Side-chain chemistry of a minibinder against a bacterial Fe2OG dioxygenase domain

A protein surface that mixes nonpolar side chains with positive charges poses two problems at once: a binder has to shield the former from water while leaving the latter solvated or suitably paired. The site on this target, a bacterial Fe2OG dioxygenase domain-containing protein, was such a surface, with isoleucine, valine and phenylalanine sharing its strands and loops with arginine and lysine. All structures and binding effects described here were computed predictions, and none was measured.

Target sequence: MQDLFAPADGFQTLTMDGADVALLARLDLGRPDAEVLAELIAEVPWRAERIVVFGREVAQPRLSAWYGDADAAYTYSGLHLRPRPWTPLLADLKQRVERASGAEFNSVLLNYYRDHRDGMGFHADDEPELGPAPTIASLSLGERRVFVMKRRLARGAAPSAVAPVRIPLDSGSLLLMRGQTQRHWLHGIAKLARPCGPRVNLTFRRILR

Starting binder, 65 residues: MSFEELLEAVKKYLKKFNIYYEEEELYEVVKKAYEKYLKNGGKESDEELIYNALKKFLKKYGWEA

Backbone model:
Amino acid sequence: MQDLFAPADGFQTLTMDGADVALLARLDLGRPDAEVLAELIAEVPWRAERIVVFGREVAQPRLSAWYGDADAAYTYSGLHLRPRPWTPLLADLKQRVERASGAEFNSVLLNYYRDHRDGMGFHADDEPELGPAPTIASLSLGERRVFVMKRRLARGAAPSAVAPVRIPLDSGSLLLMRGQTQRHWLHGIAKLARPCGPRVNLTFRRILR
Amino acid sequence: MSFEELLEAVKKYLKKFNIYYEEEELYEVVKKAYEKYLKNGGKESDEELIYNALKKFLKKYGWEA
């Protein structure tokens, strides 16, 4: 008797020391990616997050919005934050991502990169509210952008011989980061020198409690 | 303020906002801001100098003021 389950999840595991990172080239959204992208751009109440230093504002180089279950709250820079309620579209995308990844999520952070001038600096998703080994699922729509991961250095350590990993994220791709990835690796999206089209990223996370 | 004080103040704000930095990269950005401050006759207040150095670093990573 042949086992008819295939490893048909379609994820390709990346070789990265101290990480569990896998890429699905294309998630079935049940609709054209371009329609989902256009709907998100048009309907999400996008904002540039700002920090304030000596009464002066500095804006993140992207627009964002945060959705999730009502109890998926956490503190950021002394602010107690609460997500917007799921929309029908975002709930559908959540279910598709959960089926593909085998994980459950209670929040999604949306990032809108309008053009080549938008990006995201190196960071890890290592907030205490995510727990010690968070599963993070990142769905990309629109313009291809390169997701760069680099090894975190221990304080005082010699420069790492481990080269950064560059992961092209095409429309419809789903990146899954698990295990100790956020402990050992940083990630970011560099600004581009040449014009490009828009991209929306959906980062699904499980906020504990 | 001294260069060392400026560097520590900038680090304090980056940590407060949970913004990653490499030590050597931050050093060079703050050094350039301090050199400009000295070239301008050292006229900026401490707050202005800290803000300008922090902004210079953040703009390198795409933030907008």

In the starting model, binder residues Tyr13 and Phe17 of helix 1, together with Glu47, Ile50, Tyr51 and Leu54 of helix 3, covered a patch formed by target Ile51, Val53 and Phe54. Binder loop residues Tyr20 and Glu22 reached a second patch around target Lys150, while the binder's Trp63 and Glu64 lay beside target Ala59. Each variant was made from, and compared with, the best design up to that point, called the template.

1. Y13Q and F17H, both in helix 1, together reduced predicted binding. Binder Tyr13 had rested against target Val53 and Phe54, and binder Phe17 against target Ile51 and Val53. The variant could not be placed on the target with confidence, so its contacts were unknown. Two smaller, more polar side chains may have left too little nonpolar cover in this background.

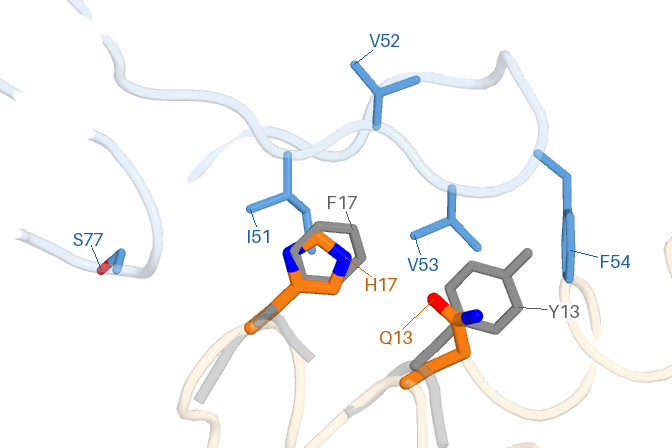
Y13Q and F17H near target Ile51, Val53 and Phe54, with old side chains in gray, new ones in orange and target residues in blue. Dashes in these pictures mark polar contacts in a single prediction; the description keeps to bonds found in a majority of the models.

2. Y13Q alone left predicted binding essentially unchanged, and the template was retained. Glutamine only grazed target Val53 and Phe54, where tyrosine had made full contact, so this ring appeared dispensable. The loss in variant 1 therefore pointed to F17H, either by itself or in combination with Y13Q.

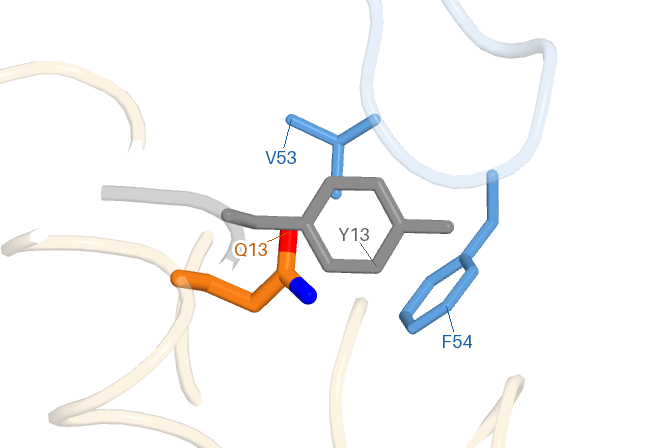
Y13Q beside target Val53 and Phe54.

3. Y13L with Y20E gave a poorer predicted binder. No reliable bound arrangement emerged. Leucine kept position 13 nonpolar, whereas glutamate replaced a loop tyrosine that had lain against target Phe122, Lys150 and Leu186. Since position 13 had already tolerated losing its ring, Y20E was the likelier cause, although it was not tested separately.

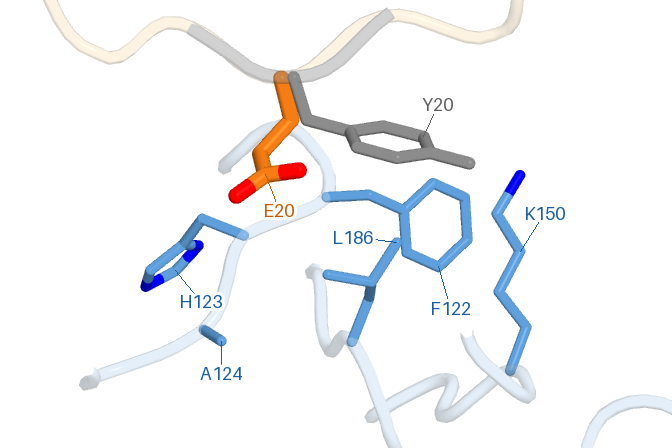
Y20E overlaid on the template's pose, with target Phe122, Lys150 and Leu186.

4. L54G, in helix 3, was predicted to be very harmful. Binder Leu54 had pressed against target Val53, and without it the model found no convincing complex. Glycine offers no side chain for packing, and its flexible backbone makes a helix more costly to form. The substitution may thus have removed a contact and also loosened the helix that presented several others.

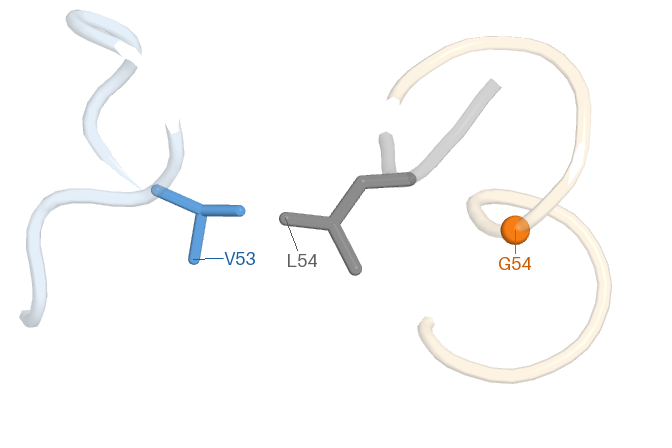
L54G opposite target Val53.

5. Y51I and E64H were together expected to reduce affinity. Binder Tyr51 had touched target Val53 and Arg56, whereas isoleucine met Phe54 and Arg56. Binder Glu64 had formed a backbone-to-backbone hydrogen bond with target Ala59, whereas histidine lay against target His123. The whole binder shifted: its Lys55 reached target Val58, and its Lys59 and Trp63 gained backbone hydrogen bonds to target Lys191 and Arg62, respectively. These new contacts apparently did not make up for the original fit.

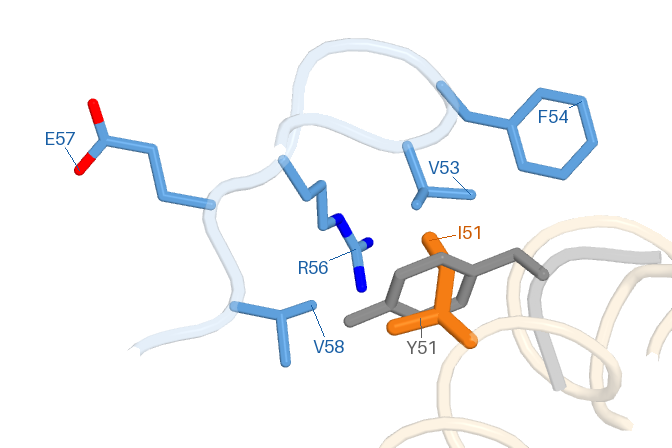
Y51I among target Val53, Phe54, Arg56 and Val58.

6. W63P lowered predicted binding. From the binder's C-terminal loop, tryptophan had spanned target Ile51, Val58, Ala59, Gln60 and Pro61, while the proline variant had no dependable placement. Proline's small ring cannot cover the area of an indole, and it also restricts the backbone, here next to the hydrogen bond with target Ala59. Either effect could have contributed.

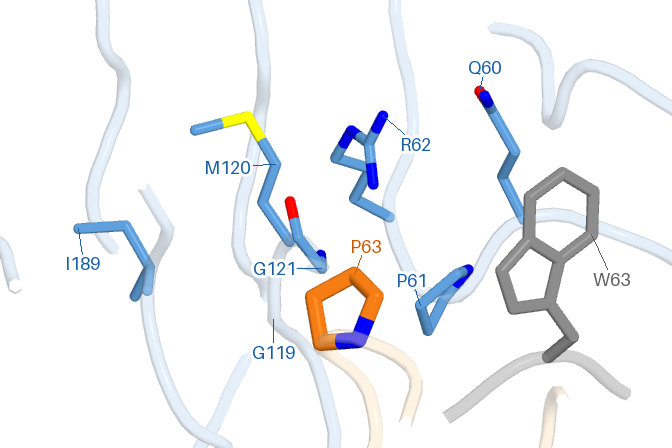
W63P superimposed on the template's pose, near target Gln60, Pro61 and Arg62.

7. E47M, in helix 3, was predicted to be harmful. Binder Glu47 had leaned on target Phe54, and the variant's position on the target was uncertain. Methionine would ordinarily suit an aromatic neighbour, so the contacts did not explain this result.

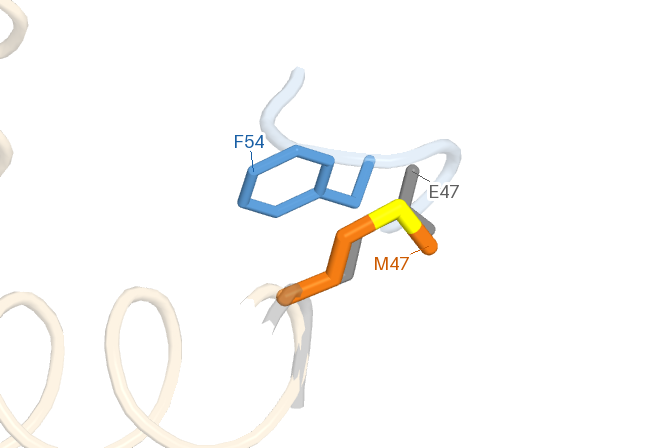
E47M next to target Phe54.

8. A65E, at the binder's C terminus, improved predicted binding, and this variant became the template. Alanine and glutamate both only brushed target Glu57 and Val58, so no new contact accounted for the gain. An added negative charge may have been favorable near a site bearing several basic residues, including target Arg56.

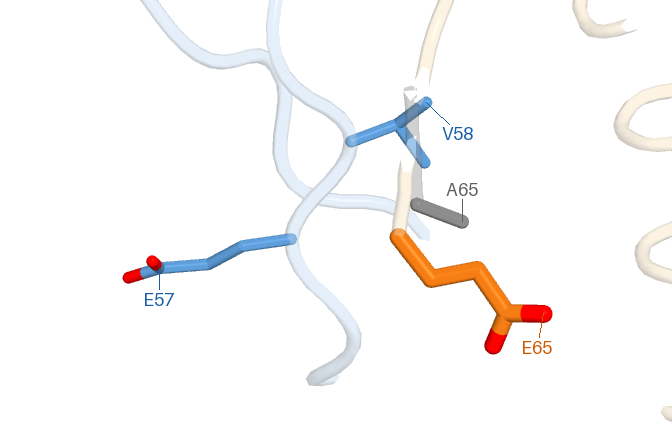
A65E alongside target Glu57 and Val58.

9. Y13R, E22D, I50L and Y51R together sharply reduced predicted binding. In the template, binder Tyr13, Ile50 and Tyr51 had helped cover target Val53 and Phe54, and binder Glu22 had formed a salt bridge with target Lys150. The variant yielded no trustworthy complex. Two arginines aimed at a nonpolar patch beside target Arg56 were a plausible liability, but the shorter acid at 22 and the altered branching at 50 could also have mattered.

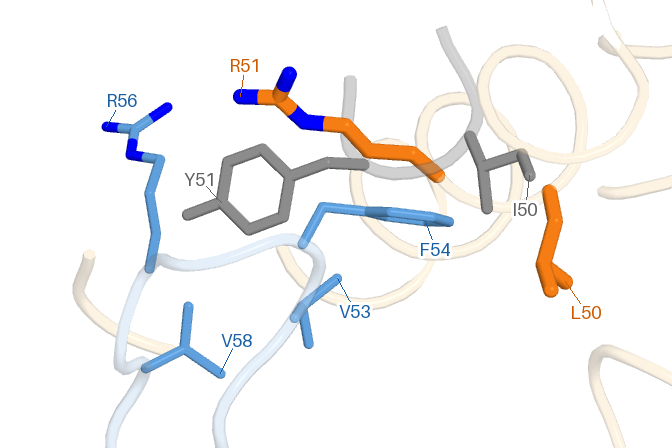
Y51R and I50L with target Val53, Phe54, Arg56 and Val58.

10. Y13Q, F17H, K36E and Y51F produced a better predicted binder, and all four were carried forward. Binder Gln13 and His17 each kept part of the old footprint, touching target Val53 and Ile51, respectively. Binder Phe51, lacking the tyrosine hydroxyl, retained target Val53 and Arg56 and added Val58. Position 36, in helix 2, had no consistent target contact before or after. Elsewhere, binder Glu65 gained a salt bridge with target Arg56, while binder Lys55 came close to that same positive charge. The two helix 1 substitutions had been unfavorable as a pair in variant 1, so Y51F, K36E or both apparently offset them or changed their effect. Broader nonpolar packing and a more negative binder were both possible reasons.

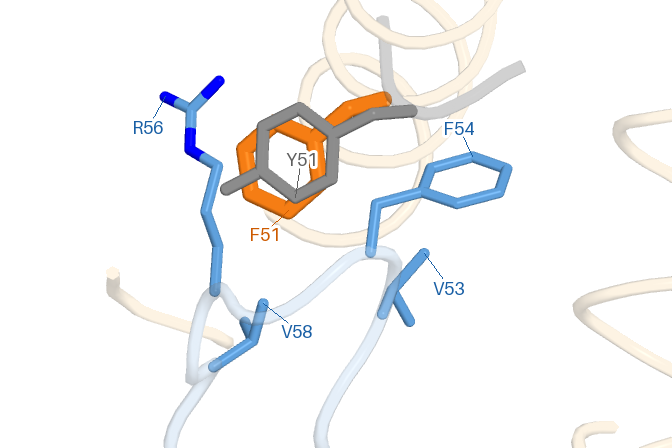
Y51F facing target Val53, Phe54, Arg56 and Val58.

11. H17W, E47W, F51D and K60W were expected to reduce affinity greatly. The model could not settle on a binding mode. Aspartate put a charge where binder Phe51 had covered target Val53 and Val58, and removing water from a carboxylate is costly. The three bulky tryptophans, replacing residues near target Ile51, Phe54 and Lys191, might also have crowded the interface.

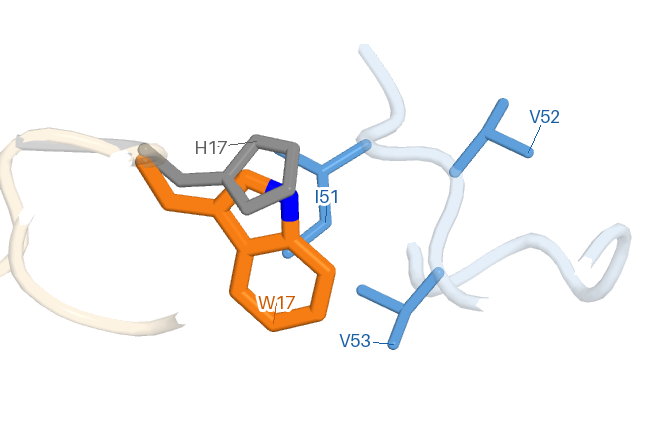
H17W laid onto the template's pose, beside target Ile51, Val52 and Val53.

12. F51M, L58V, K60D and E64R made a much poorer predicted binder. Its bound geometry was unresolved. Flexible methionine replaced the flat ring against target Val53, Arg56 and Val58, and arginine reversed the charge of the residue bonded to target Ala59. Binder Leu58 and Lys60 had made only marginal contacts, but valine and aspartate favor helices less and might have weakened helix 3. No single cause could be separated out.

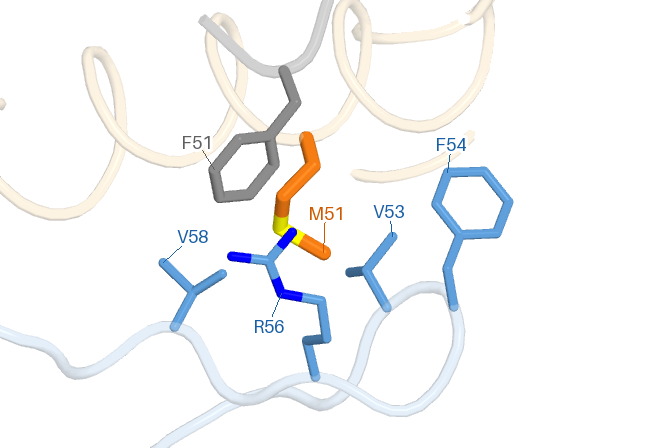
F51M near target Val53, Phe54, Arg56 and Val58.

13. Y20D alone greatly reduced predicted binding. Binder Tyr20 had nestled against target Phe122, Lys150 and Leu186 and had also hydrogen-bonded to that lysine. With aspartate, no credible complex was found. An acid might seem a natural partner for lysine, but it could not supply the ring's broad nonpolar surface. Together with variant 3, this suggested that packing mattered more here than opposite charge.

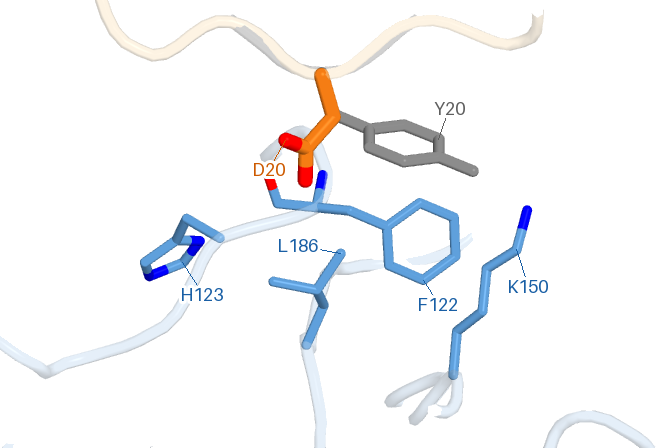
Y20D overlaid on the template's pose, with target Phe122, His123, Lys150 and Leu186.

14. K55L with E64S was expected to enhance affinity, and both entered the template. Binder Lys55, in helix 3, had held its positive charge near target Arg56, whereas leucine settled against target Val58. Binder Ser64 preserved the hydrogen bond to target Ala59, which used only backbone atoms. Exchanging a likely repulsion for a nonpolar contact was the more visible explanation, though neither substitution was tested alone.

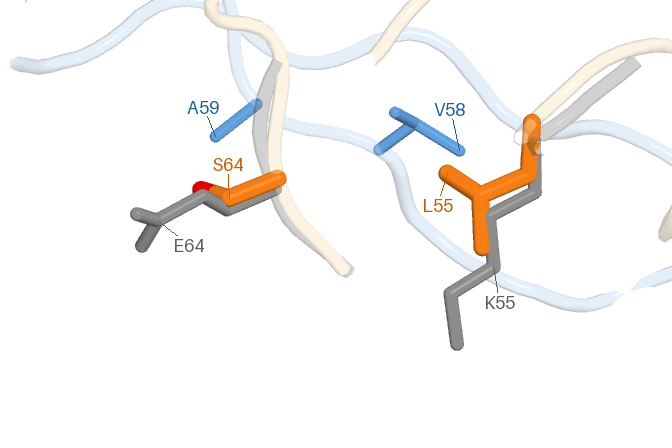
K55L and E64S beside target Val58 and Ala59.

15. N52D was predicted to be harmless but brought no clear gain, and it was not kept. At this helix 3 position, asparagine and aspartate both made only glancing contact with target Arg56. Placing an opposite charge nearby was apparently insufficient, perhaps because the short side chain stayed mostly in water.

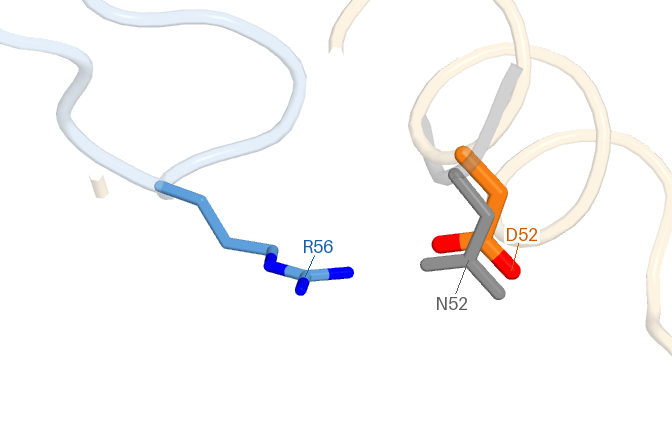
N52D near target Arg56.

16. K60W and W63L were together predicted to be severely harmful. In the template, binder Lys60 had made a backbone hydrogen bond to target Lys191, and binder Trp63 had covered target Ile51 and the stretch from Val58 to Pro61. The variant could not be positioned reliably. As in variant 6, losing the indole at 63 was a likely cost, although the added bulk at 60 may have done its own damage.

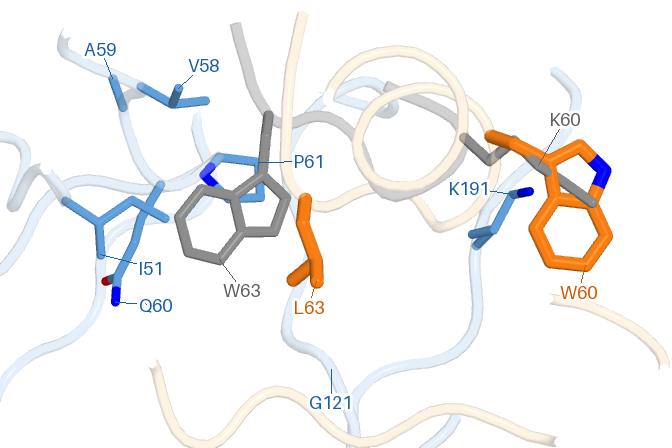
W63L and K60W superimposed on the template's pose, with target Ile51, Val58, Pro61 and Lys191.

17. With H17W, E22Y, E47L and E65Y, predicted binding fell steeply. No well-defined complex remained. The tyrosines removed the charges that had paired binder Glu22 with target Lys150 and binder Glu65 with target Arg56. The other substitutions altered the residues touching target Ile51 and Phe54. Lost salt bridges were a reasonable explanation, but a nonpolar replacement for binder Glu47 had already been unfavorable by itself.

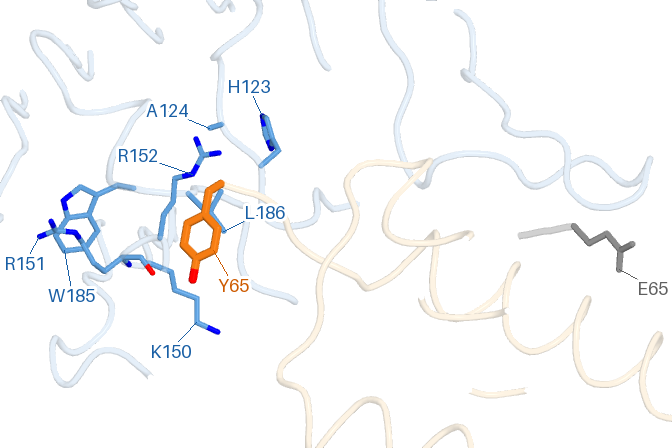
E65Y laid onto the template's pose, with target His123, Lys150, Arg152 and Leu186.

18. I50V with G62S gave a far poorer predicted binder. Binder Ile50 had rested on target Phe54, and binder Gly62 had only skimmed target Pro61 and Arg117. The new contacts could not be assigned confidently. Valine, one carbon smaller, may have fallen short of the ring, while serine may have disfavored a loop conformation open to glycine just before binder Trp63.

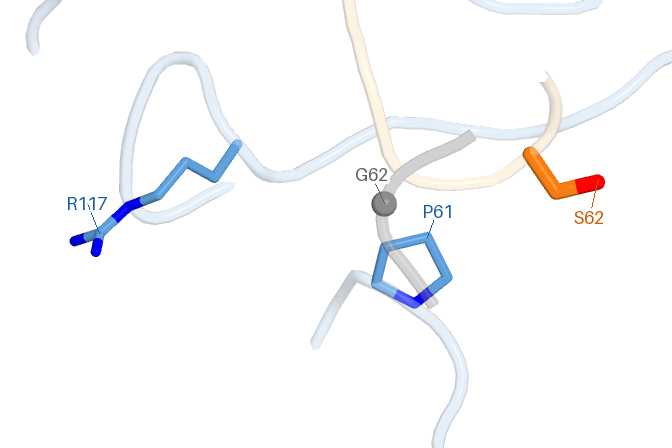
G62S overlaid on the template's pose, near target Pro61 and Arg117.

The best design overall was variant 14, a far better predicted binder than the starting design, with a confidently modelled interface. It carried Y13Q, F17H, K36E, Y51F, K55L, E64S and A65E.

Final sequence: MSFEELLEAVKKQLKKHNIYYEEEELYEVVKKAYEEYLKNGGKESDEELIFNALLKFLKKYGWSE

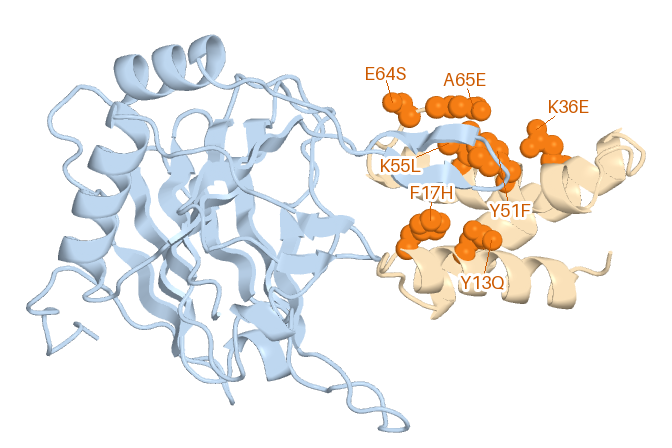
The whole final complex, with the target in pale blue, the binder in pale orange and side chains that differ from the start as orange spheres.

The predictions favored a binder that covered target Val53, Phe54 and Val58 with a nonpolar face of helix 3, made of Ile50, Phe51, Leu54 and Leu55. They also favored two large aromatic residues in the binder's loops: Tyr20 against target Phe122 and Leu186, and Trp63 across target Ile51 and Val58 to Pro61. Binder positions 13 and 17 accepted glutamine and histidine, although that pair fared well only once K36E and Y51F accompanied it.

Around this nonpolar cover, the favored design paired binder Glu22 and Glu65 with target Lys150 and Arg56, kept binder Glu47 against target Phe54, and made backbone hydrogen bonds from positions 60 and 64 to target Lys191 and Ala59. Single substitutions argued against aspartate at binder position 20, methionine at 47, glycine at 54 and proline at 63. Less directly, the combined substitutions suggested avoiding a charged residue at 51, a positive charge at 55, and the joint replacement of binder Ile50 and Gly62.